# Mutations in a minibinder against a nucleotidyl transferase domain-containing protein

The target is a nucleotidyl transferase domain-containing protein from Pseudomonadota.

Target sequence: MIERAIVLAAGFGKRVLPLTNTTPKPLLKINKVSLLANTLNFLKKFGVKHFAINTHHLGEQIENFAETNKGIYDIKIFKEKEILGTGGGIRNALSFFLDKPFISINSDTIWSDEYLSPLKNLYKNFTKFNANSGLLMIKRENSFDETLKGDFTIKSDPFLFRQAGDTNNLIFTGCQIINPILLKDKKNENFSIQPVWDEAIADKKMVGEVAQNIFYHVTDLNIYEKLKKLDLIR

Starting binder sequence: SLPSLSNEELEKLYPKVVSGQANESAVRIYNIAFAAGERQAPSALSFQDDDQEFLATMRRLYDGASEEEQREVRAVIERD

All structures and binding outcomes here are computed predictions, untested by experiment.

(1) Phe34Ala+Ala44Glu weakens predicted binding, and the starting design remains the parent sequence. In the parent, binder Phe34 rests against target Lys14, and loop residue Ala44 against target Phe215 and His217. The variant has no reliable bound model. Losing the ring or crowding the loop with a charged side chain could each be responsible.

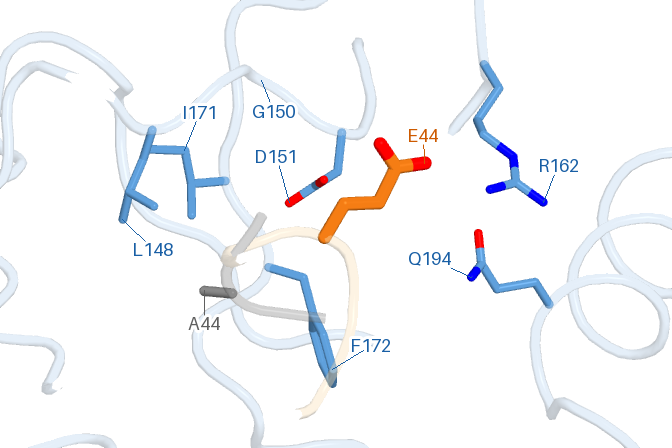
Ala44Glu overlaid on the parent's pose near target Asp151, Phe172 and Gln194, with the old side chain gray, the new one orange and target residues blue. Each close-up shows one of several predicted models, with close polar atoms joined by dashes; the text goes by what most predictions agree on, which may be fewer bonds.

(2) Asp49Ser is predicted to be harmful and is dropped. Asp49, in the binder's third helix, hydrogen-bonds to target Ser192 and to the side chain and backbone of Thr86. The variant cannot be placed with confidence, but serine is plausibly too short to maintain this network.

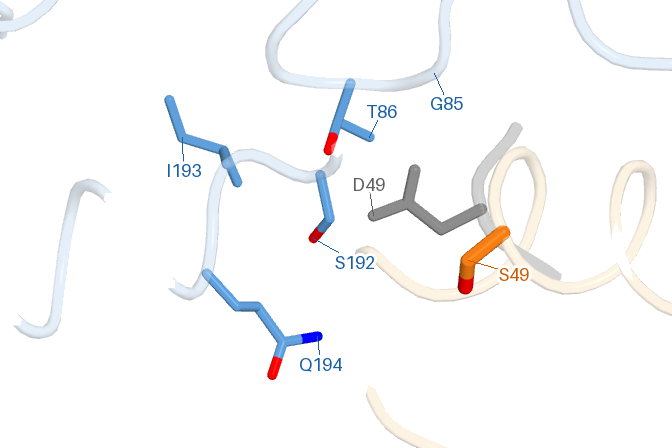
Asp49Ser beside target Thr86 and Ser192.

(3) Tyr14Leu+Phe34Ile leaves predicted binding about the same, so the parent sequence stays. In the first helix, Leu14 retains the tyrosine's contact with target Phe12 but not Leu17. In the second, Ile34 loses hold of target Lys14. The salt bridge from binder Glu38 to target Arg15 also disappears, suggesting that these contacts are dispensable.

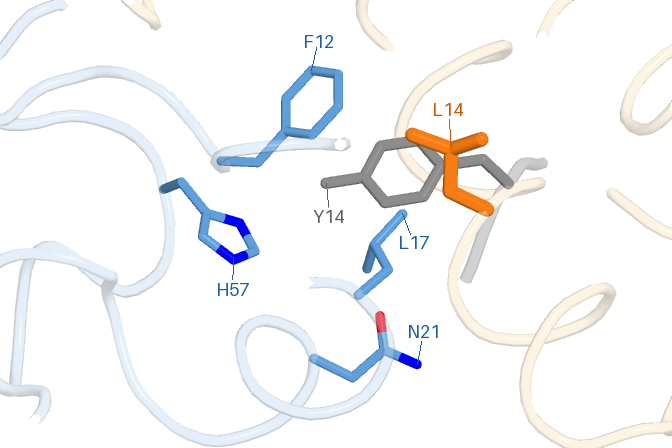
Tyr14Leu near target Phe12 and Leu17.

(4) With Asp49Gly, predicted binding is much weaker, and the mutation is discarded. No dependable complex emerges. Glycine offers no side chain to target Thr86 or Ser192 and tends to destabilize helices, which may explain why it costs more than serine.

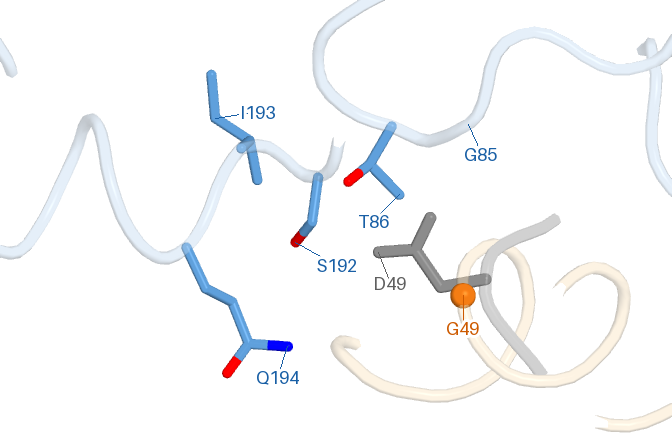
Asp49Gly with target Gly85, Thr86 and Ser192.

(5) Asp49Gln+Asp50Glu is predicted to be very harmful and is not kept. In the parent, Asp50 forms a salt bridge with target Arg15, alongside the hydrogen bonds of Asp49. Both replacements are longer, and glutamine also removes a charge. Either could disturb the polar geometry, although the variant's placement is too uncertain to tell.

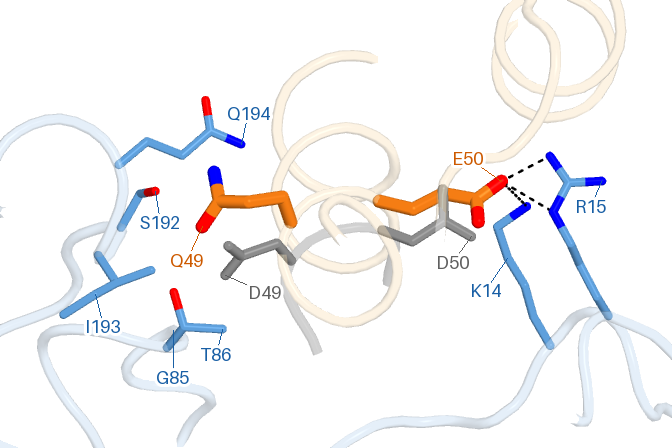
Asp49Gln+Asp50Glu near target Arg15, Thr86 and Ser192.

(6) Ser43Arg is predicted to be harmless, but does not displace the parent sequence. The loop serine hydrogen-bonds to target Asp151, whereas arginine only grazes Asp151 and Leu148. A nearby opposite charge thus does not guarantee a salt bridge.

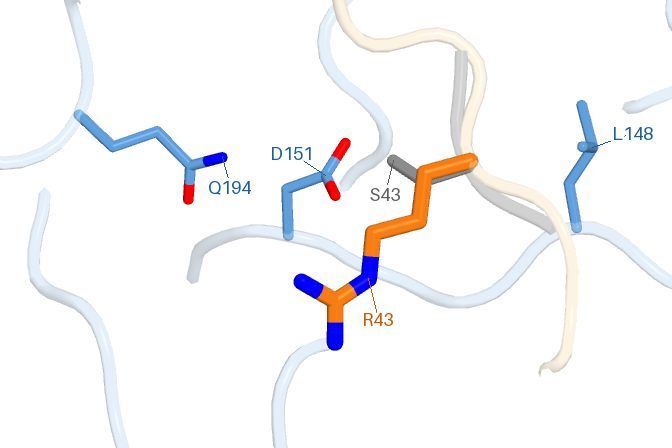
Ser43Arg beside target Leu148 and Asp151.

(7) Asp51Asn gives weaker predicted binding and is set aside. Binder Asp51, in the third helix, hydrogen-bonds to the backbone of target Phe12, Gly13 and Lys14. The variant yields no trustworthy pose. Since asparagine is nearly the same size, this target loop probably prefers a carboxylate, a good acceptor for backbone NH groups.

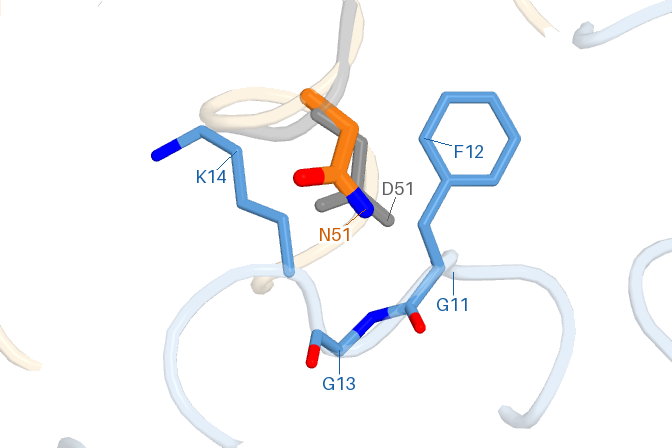
Asp51Asn at the target loop from Gly11 to Lys14.

(8) For Asp50Leu, predicted binding is much weaker, so aspartate stays. Leucine cannot replace the salt bridge to target Arg15, and no convincing bound arrangement is found. Charge pairing appears important at this basic part of the target.

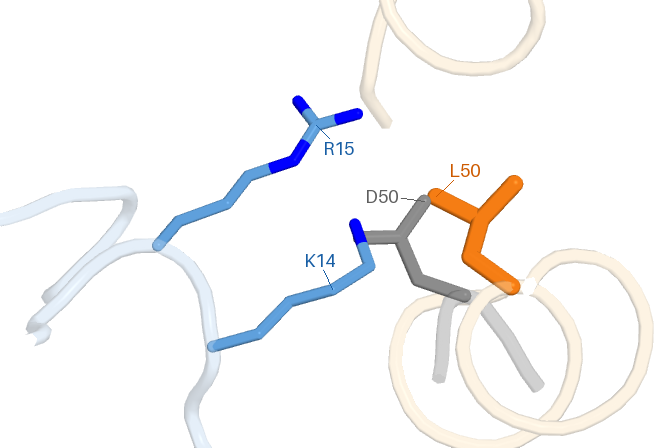
Asp50Leu near target Lys14 and Arg15.

(9) Tyr14Phe+Tyr30Ile makes little difference to predicted binding and is not adopted. Binder Phe14 lies against target Phe12 and Leu17 as the tyrosine does, so the hydroxyl seems unnecessary. Tyr30, in the second helix, only brushes target Leu17, and Ile30 makes no lasting contact.

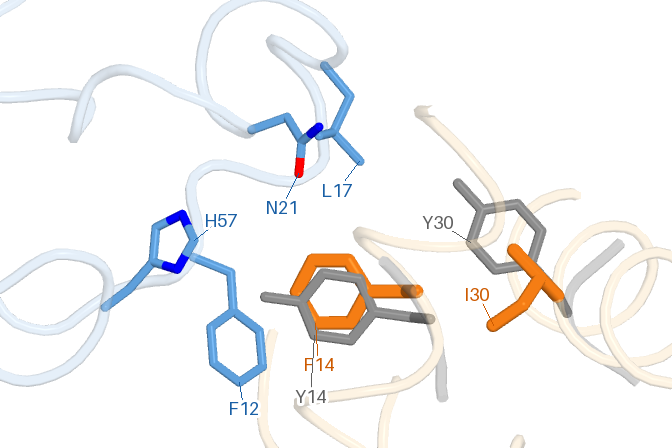
Tyr14Phe+Tyr30Ile with target Phe12, Leu17 and Asn21.

(10) Gln52Leu makes predicted binding much stronger, and this variant becomes the parent sequence. In the third helix, Gln52 touches target Ile83 and hydrogen-bonds to Asn190, while leucine simply packs against Asn190. Binder Asp49 also gains packing against target Ser192. Leucine may favor the helix and cost less to bury than an amide, but the contacts alone do not explain so large a gain.

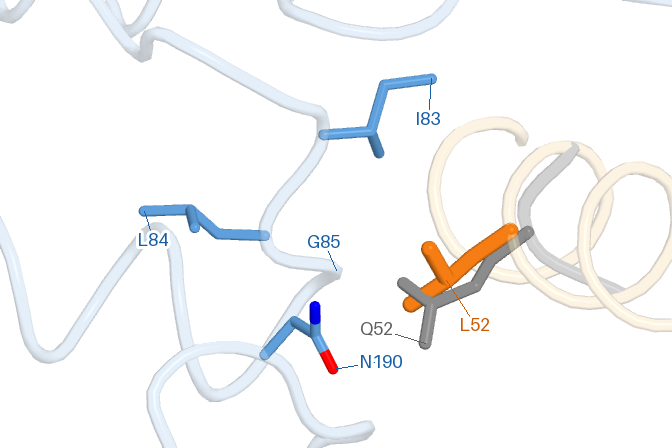
Gln52Leu beside target Ile83, Leu84 and Asn190.

(11) Phe54Ser is predicted to be harmful, leaving the Leu52 parent in place. The binder's third-helix ring covers target Phe12 and Lys14, whereas serine offers only a hydrogen bond to Lys14. Binder Asp51 also loses its bonds to the backbone of target Gly13 and Lys14, so the ring may help seat that loop.

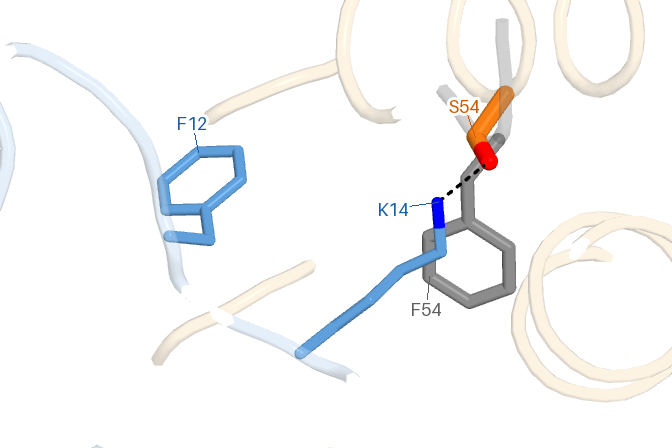
Phe54Ser next to target Phe12 and Lys14.

(12) After Gln48Tyr, predicted binding is essentially unchanged, and glutamine is retained. From the third helix, Gln48 hydrogen-bonds to target Asn54 and the backbone of Ala9, Ala10 and Gly85. Tyrosine instead bonds to target Glu80 and the Leu84 backbone, with packing that includes Ala10 and Ile83. The new contacts apparently compensate for the old.

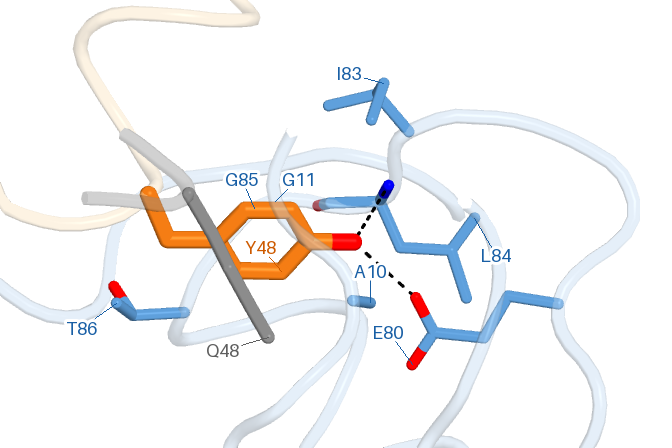
Gln48Tyr among target Ala10, Glu80, Ile83 and Leu84.

(13) Leu45Tyr+Phe47Leu weakens predicted binding and is rejected. In the binder loop, Tyr45 preserves the contacts with target Phe172, Gln194 and Trp197 and adds a hydrogen bond to Gln194. In the third helix, Phe47 fits against target Gly11, Lys25, Pro26 and Asp108, among others, but Leu47 makes only glancing contacts. That lost packing is a plausible cause, though neither mutation is tested alone.

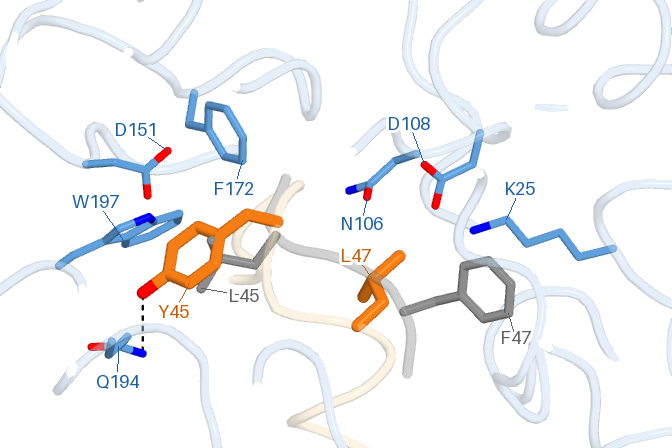
Leu45Tyr+Phe47Leu with target Lys25, Asp108, Phe172 and Trp197.

(14) Phe34Met+Phe47Asp is predicted to be helpful, and both mutations join Leu52 in the parent sequence. Met34 maintains the packing against target Lys14. Asp47 exchanges the ring's packing for a salt bridge to target Lys25, despite lying near the like-charged Asp108. The bridge may supply what leucine lacks here, but the gain belongs to the pair.

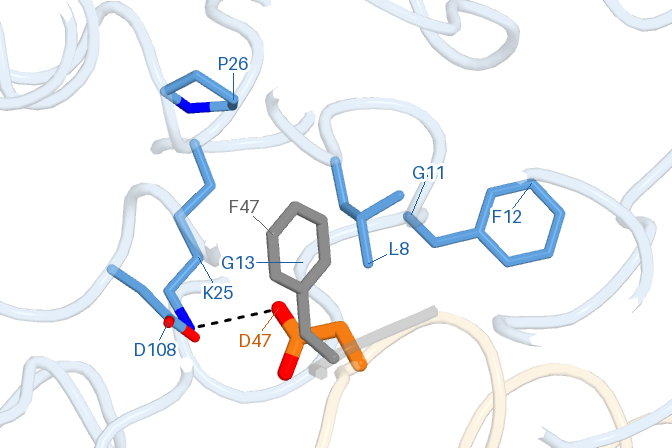
Phe47Asp near target Lys25 and Asp108.

(15) Leu45Gly is predicted to be harmless, though it is not carried forward. Packing against target Asp151, Phe172, Gln194 and Trp197 gives way to a hydrogen bond from the binder backbone to target Asn106. Either that bond compensates, or the leucine contributes less than its contacts suggest.

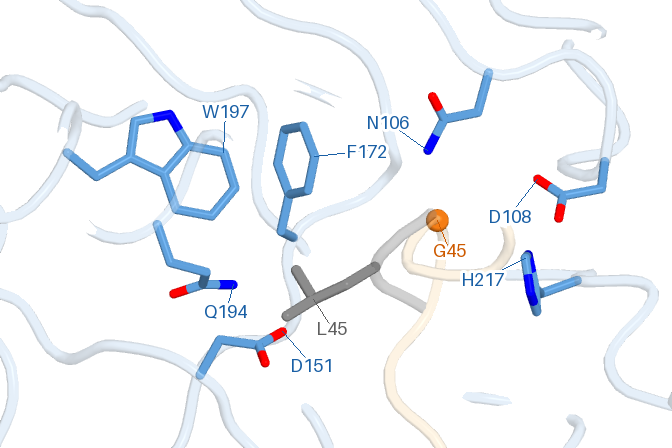
Leu45Gly with target Asn106, Phe172 and Trp197.

(16) With Glu11Ser, predicted binding is stronger, and the mutation is kept. Glu11, in the first helix, hydrogen-bonds to target His56 but sits close to the negatively charged target Glu82. Serine gives up contact with target His56 and Phe12, while still touching Glu82 and bonding to the Ile83 backbone. Binder Asn7 gains hydrogen bonds to those same Glu82 and Ile83 residues. Relief of charge repulsion and this new bonding probably outweigh the losses.

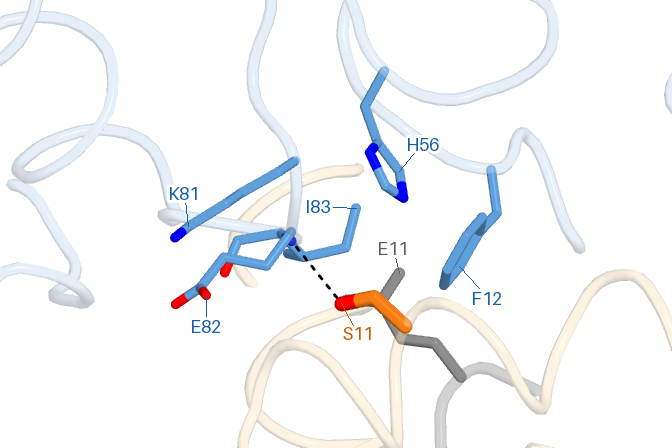
Glu11Ser beside target His56, Glu82 and Ile83.

The best design overall carries Glu11Ser+Phe34Met+Phe47Asp+Gln52Leu, and its predicted binding is much stronger than that of the start, with a confidently modelled interface.

Final binder sequence: SLPSLSNEELSKLYPKVVSGQANESAVRIYNIAMAAGERQAPSALSDQDDDLEFLATMRRLYDGASEEEQREVRAVIERD

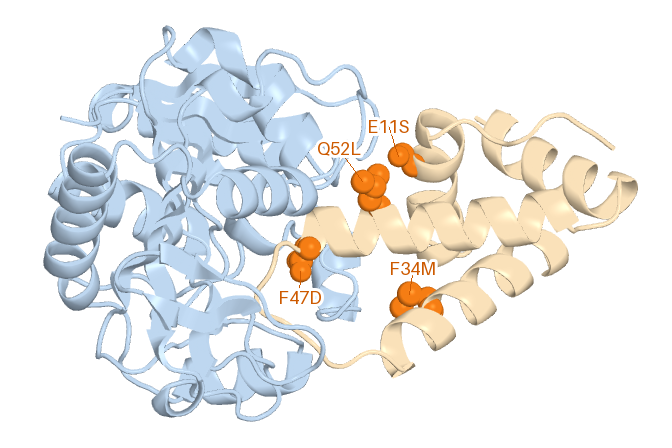
The final complex, with the target pale blue, the binder pale orange and the side chains that differ from the start as orange spheres.

The predictions favor an interface carried by the binder's third helix, with aspartate at positions 49, 50 and 51. These engage, respectively, target Thr86 and Ser192, target Arg15, and the target loop from Phe12 to Lys14. Nonpolar side chains support them: Phe54 lies against target Lys14, and Leu52, the source of the largest gain, contacts target Ile83, Leu84, Asn190 and Phe191 in the final model. Asp47 opposite target Lys25 is favored in combination with Met34, and a small neutral serine suits position 11 beside target Glu82.

Binder positions 14, 30, 43, 45 and 48 each tolerate at least one substitution without clear benefit. The predictions argue against removing the carboxylates at 49 to 51, replacing the ring at 54 with a small polar group, or placing an acid at 11. They also disfavor the combinations Phe34Ala+Ala44Glu and Leu45Tyr+Phe47Leu.